The starting design was a 125-residue nanobody modelled against a gammaproteobacterial aspartate/glutamate leucyltransferase. All structures and binding outcomes here were computed, and none has experimental backing.

Target sequence: MANPCAEGRALSHLESIQFFQSPAHACSYLEGRQATTVFADPERQISTEEYSTLSGLGFRRSGPYVYKPYCQTCQACVPTRVPVRDFFEGRRHRRIRRLNADLSMQITPPRDNETLWLLYQRYIRARHADGDMYPPSREQFSDFLVVGRPEARFIEFSLDERLIAVAVVDWLSDSLSAIYTFFDPSESKRSLGTFAILELISRAKHLGLSFVYLGYWIEQSPKMNYKGDFLPQERLGPSGWQRYPIPPLR

Starting nanobody, numbered sequentially rather than by an antibody scheme: DVQLVESGGGLVNPGGSLRLSCAASGRTSSIRAVGWFRQAPGKEREFVVAIKSDGRTHDAVSLEGRFTISRDNAKNTVYLQINSLRPEDTAVYYCASMKYLVPGLLEIAIAYHYWGQGTLVTVSS

Structure prediction before any mutation:
Amino acid sequence: MANPCAEGRALSHLESIQFFQSPAHACSYLEGRQATTVFADPERQISTEEYSTLSGLGFRRSGPYVYKPYCQTCQACVPTRVPVRDFFEGRRHRRIRRLNADLSMQITPPRDNETLWLLYQRYIRARHADGDMYPPSREQFSDFLVVGRPEARFIEFSLDERLIAVAVVDWLSDSLSAIYTFFDPSESKRSLGTFAILELISRAKHLGLSFVYLGYWIEQSPKMNYKGDFLPQERLGPSGWQRYPIPPLR
Amino acid sequence: DVQLVESGGGLVNPGGSLRLSCAASGRTSSIRAVGWFRQAPGKEREFVVAIKSDGRTHDAVSLEGRFTISRDNAKNTVYLQINSLRPEDTAVYYCASMKYLVPGLLEIAIAYHYWGQGTLVTVSS
Repeated sequence: MANPCAEGRALSHLESIQFFQSPAHACSYLEGRQATTVFADPERQISTEEYSTLSGLGFRRSGPYVYKPYCQTCQACVPTRVPVRDFFEGRRHRRIRRLNADLSMQITPPRDNETLWLLYQRYIRARHADGDMYPPSREQFSDFLVVGRPEARFIEFSLDERLIAVAVVDWLSDSLSAIYTFFDPSESKRSLGTFAILELISRAKHLGLSFVYLGYWIEQSPKMNYKGDFLPQERLGPSGWQRYPIPPLR
Repeated sequence: DVQLVESGGGLVNPGGSLRLSCAASGRTSSIRAVGWFRQAPGKEREFVVAIKSDGRTHDAVSLEGRFTISRDNAKNTVYLQINSLRPEDTAVYYCASMKYLVPGLLEIAIAYHYWGQGTLVTVSS
């Protein structure tokens, strides 16, 4: 059960949501570890305001389901967010921006069309053949990324007229949340996953928002540890959100 | 929508074996997992085993491997093989499908979107 928030307004928004805990199960990220999951009642409609509050408490979504890891002995899955006003681009990030300066960008509601489906299909077949998203199906693409939640938008990146990447992003009350990014695997030298996050940070800053949520950083996971490369960032621990790297003394 | 129809239930002797089928129709490409649940008279519904669309399986720990799930994609059918049947295995067996994967929810009935009508398995005492 989620701990009550000290602020009365936040407690009021969450009081009517029932939460459930899964049995122990094999961790999806780290072999040999046991995990549990806390999830919101799937039949309860969760407002944008409630979802925004839950995101600040470390929850994420899969389709319409709002959940977080709740492991009794493991704290490896670390919720991360970037305070966009303080974000500093390093040499690698500036290079990635230059590599992608030829792309155009369009923000759309989520949609299901042939071009988007084929890009998704190529991405899953090339990069995730051993994962939960395989085999790709158009029906699953629609259910997972198009229908999902009303806050979702696609940020579509094109080279000339050719779609090469899509970032699925939730627009929250004071933040953007990176949900899923898929891209043309033949364009691997562009580092499109990193580029998409850089664009989210720029857009959140332009909109006057405070954060970009990156999901979970997992130091021991090669697939998940890259999220630690966007600095400074905040990481959610037992004492709340903490800045990394630790700020220097005044 | 997905429709699911179970078949293969019946009366069996203790120690016997039985194979249940779950035939899927409709939006079958949306299925990310199929799970088997059972409900004995007067008891709550209980998770048995699930298979994800990539072929990986997840068993209920308490059932000691007597339940094996398999899939025939060409027929859109999932099978439950039950071996070494015991009287406590008497229940209505349900298959259900899930279209969103969330870690740890394969055992959770409320996370399944579509359900079959069930097939009765009776193990004589």

The nanobody sat on the target with all three CDRs. CDR1 lay against the target's Glu139, Gln140 and Asp143, and CDR2 faced its Asp132. The long CDR3 spread across target strands bearing Thr37, Phe39, Tyr65 and Tyr67. Each design was made from the best so far, the working design, and compared with it.

The first design was R56S+A111E. In CDR2, Arg56 formed a salt bridge with the target's Asp132, while in CDR3 the backbone of Ala111 hydrogen-bonded to the target's Tyr65. Modelled in complex with the target, the variant was seemingly a far weaker binder, and the starting design stayed. No reliable placement emerged, so new contacts could not be read. Losing a charge pair or putting an acid beside aromatic rings could each have been responsible.

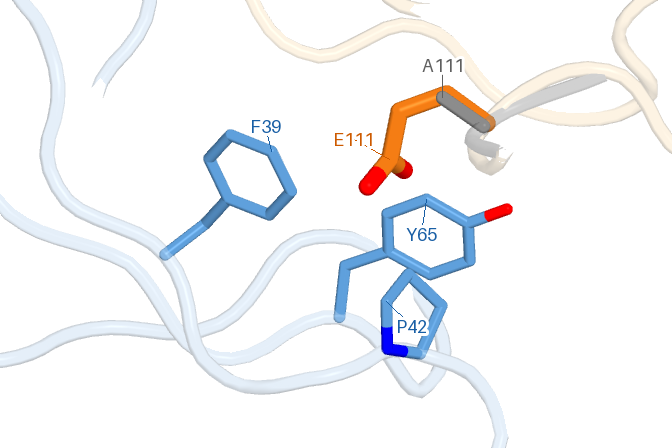
A111E laid onto the earlier pose near Phe39, Pro42 and Tyr65, with the old side chain gray, the new one orange and target residues blue. Dashes in these pictures mark polar contacts in a single prediction; the text goes by what most predictions agree on, which may be fewer bonds.

T28I+R32L altered CDR1. Thr28 only grazed the target's Glu139, whereas Arg32 lay against its Met133 and Gln140 and hydrogen-bonded to the latter. With these swaps, predicted affinity slipped, and neither was kept. The binding arrangement was uncertain. Leucine has no side-chain hydrogen-bond donor, a plausible cost on this polar patch, though the isoleucine may also have mattered.

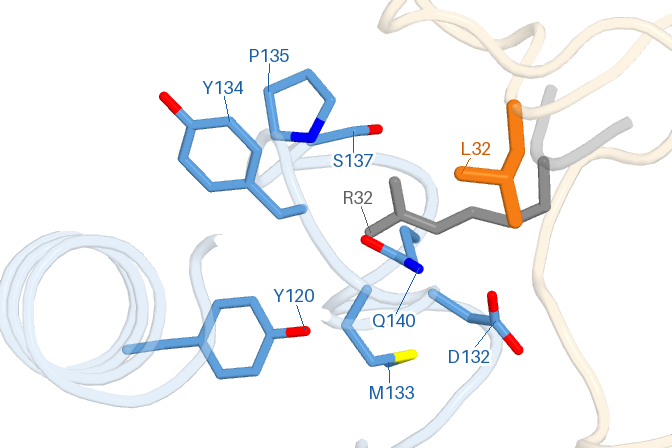
R32L, shown with the target's Met133, Pro135 and Gln140.

R32K+G104D changed the same arginine, along with CDR3's Gly104, which brushed the target's Ser22, Pro23, His25 and Thr37. Once the swaps were made, the binder was expected to grip more loosely than the working design, so they were dropped. Again the model settled on no dependable position. Lysine keeps the charge but lacks arginine's broad hydrogen-bonding head, and aspartate adds bulk and charge where there was no side chain. Either might explain the result.

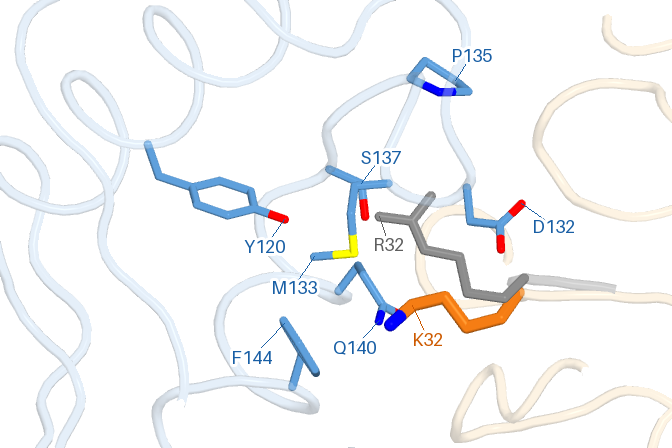
R32K laid onto the earlier pose near the target's Met133, Pro135 and Gln140.

S53W+D54S changed neighbours in CDR2. Ser53 skimmed the target's Tyr134 and Pro135, and Asp54 sat close to the like-charged target Asp132. The prediction put this pair ahead, and it became the working design. Ser54 now hydrogen-bonded to Asp132, while Trp53 made only glancing contact with Pro135. Trading repulsion for a hydrogen bond was the likeliest reason, although the swaps were never tried separately.

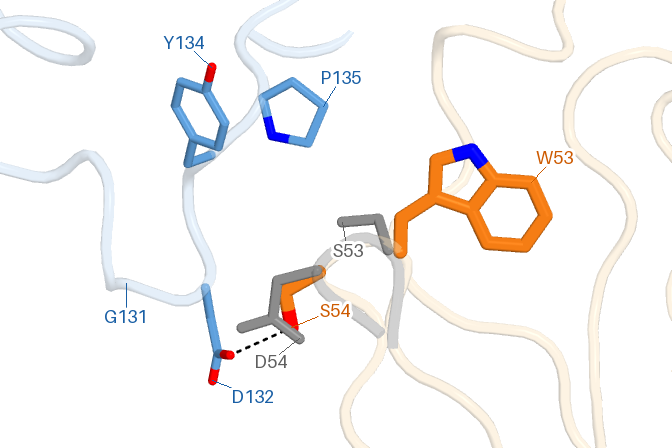
S53W+D54S, shown with the target's Asp132, Tyr134 and Pro135.

Next came R27K+P103R. In CDR1, Arg27 rested on the target's Glu139 and formed a salt bridge with its Asp143. In CDR3, Pro103 packed against the target's Tyr67 and made a backbone hydrogen bond to its Thr37. This was probably a much worse binder, by the computation, and was set aside. Its placement was too uncertain to show contacts. Lysine's shorter reach may have hurt, as may replacing a compact ring with a long, charged chain.

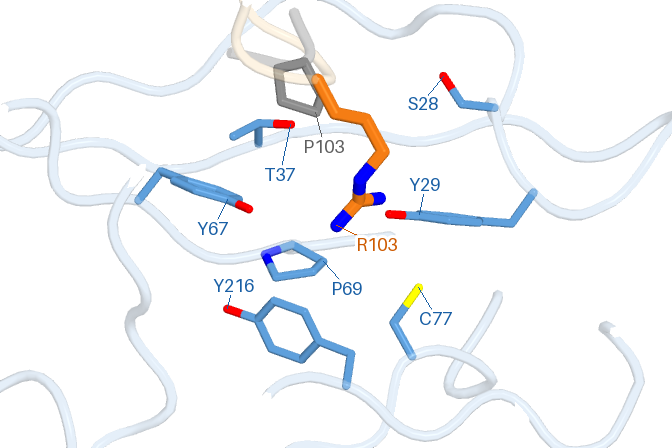
P103R, shown with the target's Tyr29, Thr37 and Tyr67.

R27P+P103V replaced the same two residues, the partners of the target's Asp143 and Tyr67. In the model it was seemingly a far weaker binder, and the working design stood. No trustworthy arrangement was found. Proline at 27 cannot form a salt bridge, and valine at 103, although nonpolar, does not restrain the backbone as proline does. The cost could not be divided between them.

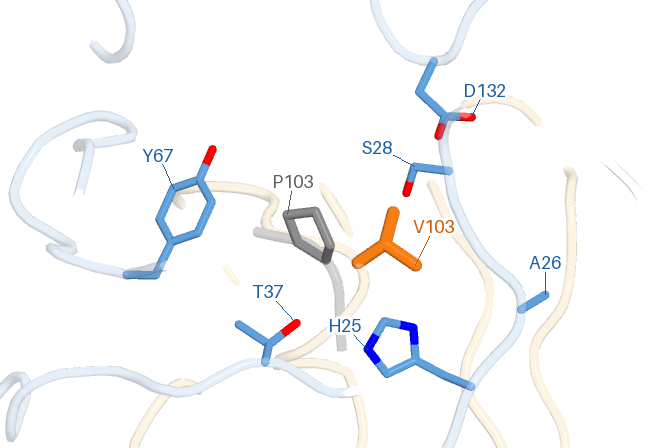
P103V, shown with the target's His25, Thr37 and Tyr67.

H113D was a single swap in CDR3. His113 had touched and hydrogen-bonded to the target's Tyr65 at the start, but had no consistent contact in the working design. With the swap, predicted affinity climbed, and the working design now carried S53W+D54S+H113D. Asp113 had no lasting contact either, and the binder's Leu101 lost its backbone hydrogen bond to the target's Ser62. The contacts did not explain the gain.

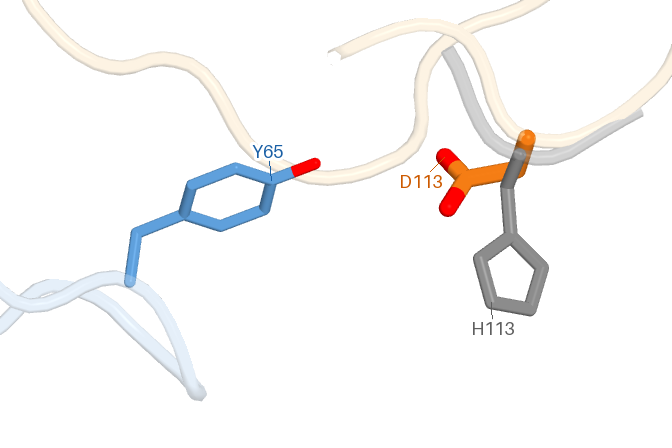
H113D, shown with the target's Tyr65.

P103Y changed only the proline that met the target's Thr37 and Tyr67. The binder was predicted to grip far more loosely, and proline stayed. Tyr103 kept the bond to Thr37 and touched the target's His25, Ser28, Tyr29, Ala35, Tyr67 and Pro69. Elsewhere, the binder's Ile108 reached the target's Ser22, but its Tyr100 lost a hydrogen bond to the backbone of target Asp143. Wider contact therefore did not mean a better fit. Every replacement so far was consistent with proline holding the loop in a useful shape.

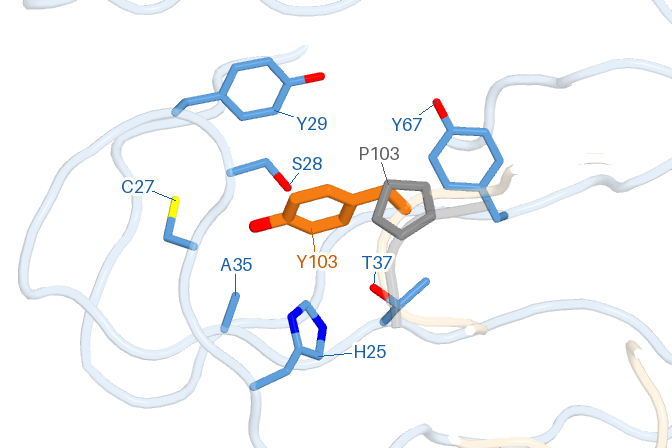
P103Y, shown with the target's His25, Tyr29, Thr37 and Tyr67.

In R56L+L105Y, the original Arg56 paired with the target's Asp132 and by now also hydrogen-bonded to its Asp130 backbone. CDR3's Leu105 lay against the target's Phe39 and Tyr65. If tested, this design would be expected to fall behind the working design, so it was not adopted. Leu56 made no stable contact, and Tyr105 merely kept leucine's partners. The binder's Ser54 lost its bond to Asp132. Tyr65 lost its contacts with the binder's Val102 and Ala111, while gaining a hydrogen bond to Asp113. Both the missing charge and the bulkier ring were plausible causes.

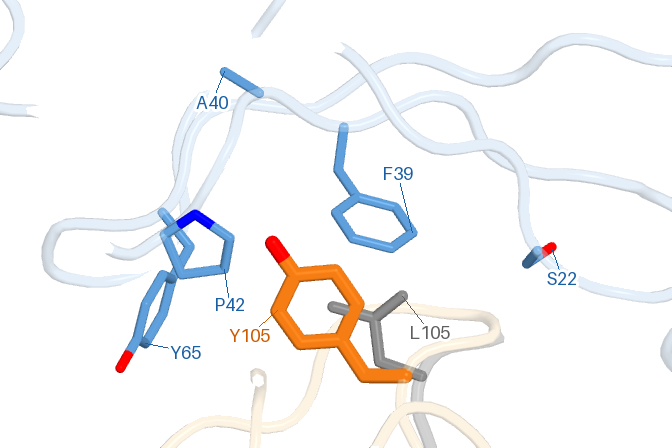
L105Y, shown with the target's Phe39, Pro42 and Tyr65.

L101I+I110E changed two CDR3 residues. Leu101 leaned on the target's Asp132, and Ile110 covered its Phe39 and Pro42. The prediction was for a much worse binder, and both swaps were discarded. Ile101 still touched Asp132, but the binder's Ser54 lost its hydrogen bond there. Glu110 left Phe39 and scarcely reached Pro42. A carboxylate probably suited this nonpolar patch poorly, especially near the target's Asp41 and Glu43, though isoleucine's different branching may have contributed.

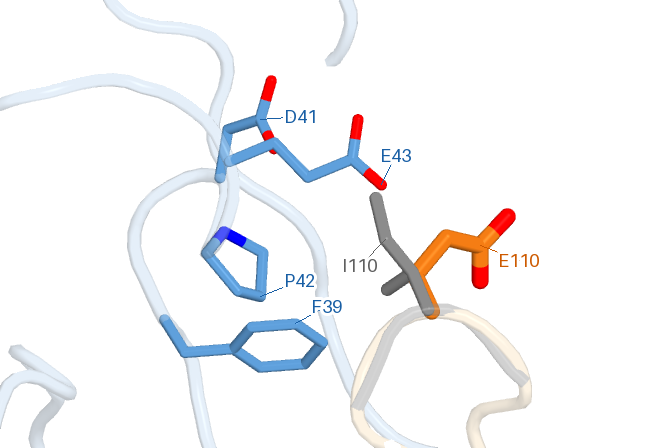
I110E, shown with the target's Phe39, Asp41, Pro42 and Glu43.

G104A added one methyl group to the glycine that skirted the target's Ser22, Pro23, His25 and Thr37. The modelled variant was seemingly a far weaker binder, and glycine was retained. Ala104 pressed on Thr37, and the binder's Ile108 reached Ser22. However, the binder's Pro103 lost both Thr37 and Tyr67, and its Tyr100 lost the bond to target Asp143. The loop apparently needed either glycine's small size or the backbone angles it allows.

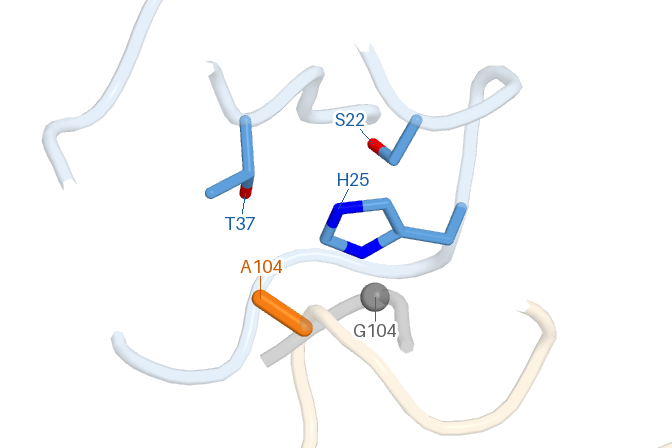
G104A, shown with the target's Ser22, His25 and Thr37.

P103T+G104E replaced the proline on the target's Thr37 and Tyr67 together with the glycine beside it. Computed affinity fell steeply, leaving the working design unchanged. Thr103 hydrogen-bonded to the target's Asp132 instead, Glu104 lay against Thr37, and the binder's Ile108 again reached target Ser22. In CDR1, Arg27 lost the target's Glu139 and Asp143, while Ser29 traded a backbone bond to target Ser137 for a bond to Glu139. Reshaping CDR3 seemed to have shifted the whole binder.

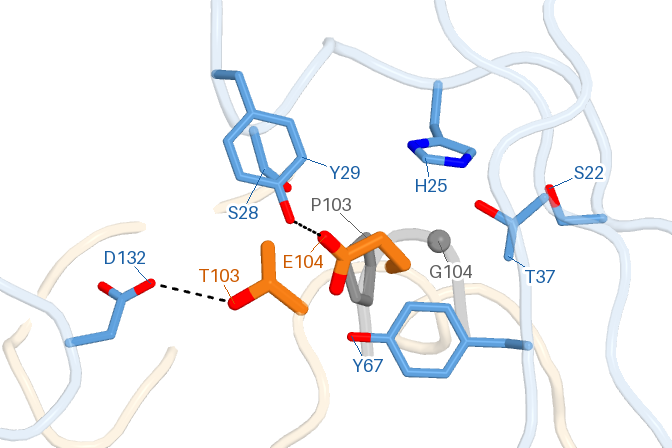
P103T+G104E, shown with the target's Thr37, Tyr67 and Asp132.

S30G+Y100F spanned two loops. The backbone of CDR1's Ser30 hydrogen-bonded to the target's Glu139. CDR3's Tyr100 nestled against the target's Gly63, Pro64, Tyr65 and Asp143, bonding to the backbone of the last. The binder was expected to hold less tightly than the working design, and the pair was dropped. Phe100 kept the packing but lost the hydrogen bond, and Gly30 made only light contact. The binder's Ser54 also lost target Asp132. New contacts from binder Ser29 to Glu139 and from Trp53 to target Pro135 apparently did not offset the lost bonds.

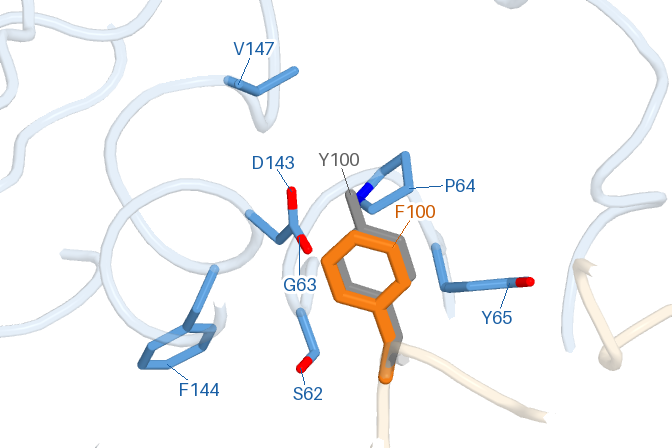
Y100F, shown with the target's Gly63, Pro64, Tyr65 and Asp143.

V102T changed a CDR3 valine that rested on the target's Tyr65 and Tyr67. The prediction placed it behind the working design, so valine stayed. Thr102 kept both tyrosines and added the target's Ser62, to which the binder's Leu101 regained its backbone bond. Since threonine and valine are similar in shape, the likely cost was placing a hydroxyl where the aromatic rings favored a methyl.

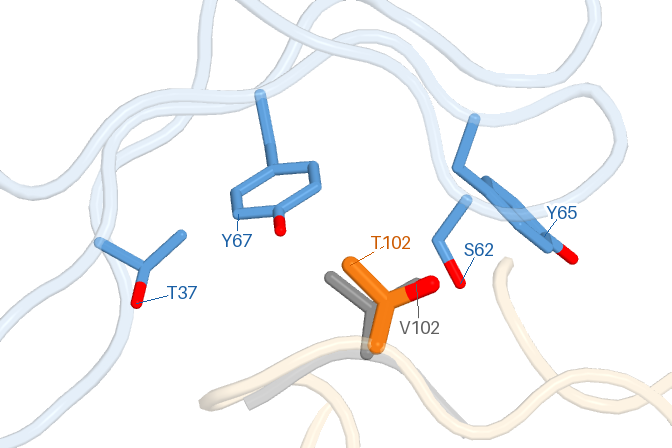
V102T, shown with the target's Ser62, Tyr65 and Tyr67.

The best design overall was S53W+D54S+H113D. It was predicted to bind far better than the start, with moderate confidence in the modelled interface.

Final nanobody: DVQLVESGGGLVNPGGSLRLSCAASGRTSSIRAVGWFRQAPGKEREFVVAIKWSGRTHDAVSLEGRFTISRDNAKNTVYLQINSLRPEDTAVYYCASMKYLVPGLLEIAIAYDYWGQGTLVTVSS

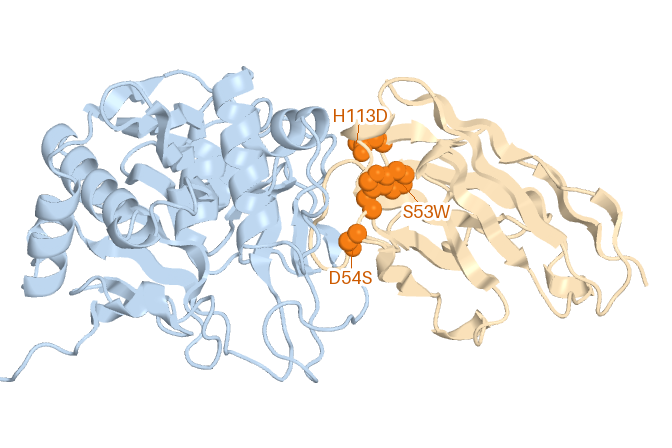
The whole final complex, with the target pale blue, the binder pale orange and the side chains that differ from the start as orange spheres.

For this target, the predictions favored a nonpolar CDR3 face flanked by polar contacts. The binder's Val102, Leu105, Ile108 and Ile110 covered the target's Phe39, Pro42, Tyr65 and Tyr67, and Tyr100 supplied both a ring and a hydrogen bond. The clearest preferences, each supported by a single swap, were proline at binder position 103, glycine at 104 and valine over threonine at 102.

On the target's acidic side, the predictions favored positive charges and hydrogen-bond donors. The binder's Lys52, Ser54 and Arg56 met Asp132, while its Arg27, Ser29, Ser30 and Arg32 engaged the stretch from Pro135 to Asp143. This evidence was less direct, since these positions were changed only in pairs or not at all. Aspartate was preferred at binder position 113, without a visible reason. The models argued against an acid facing Asp132, polar groups on the aromatic patch and any change to the Pro103–Gly104 pair, even one that added contacts.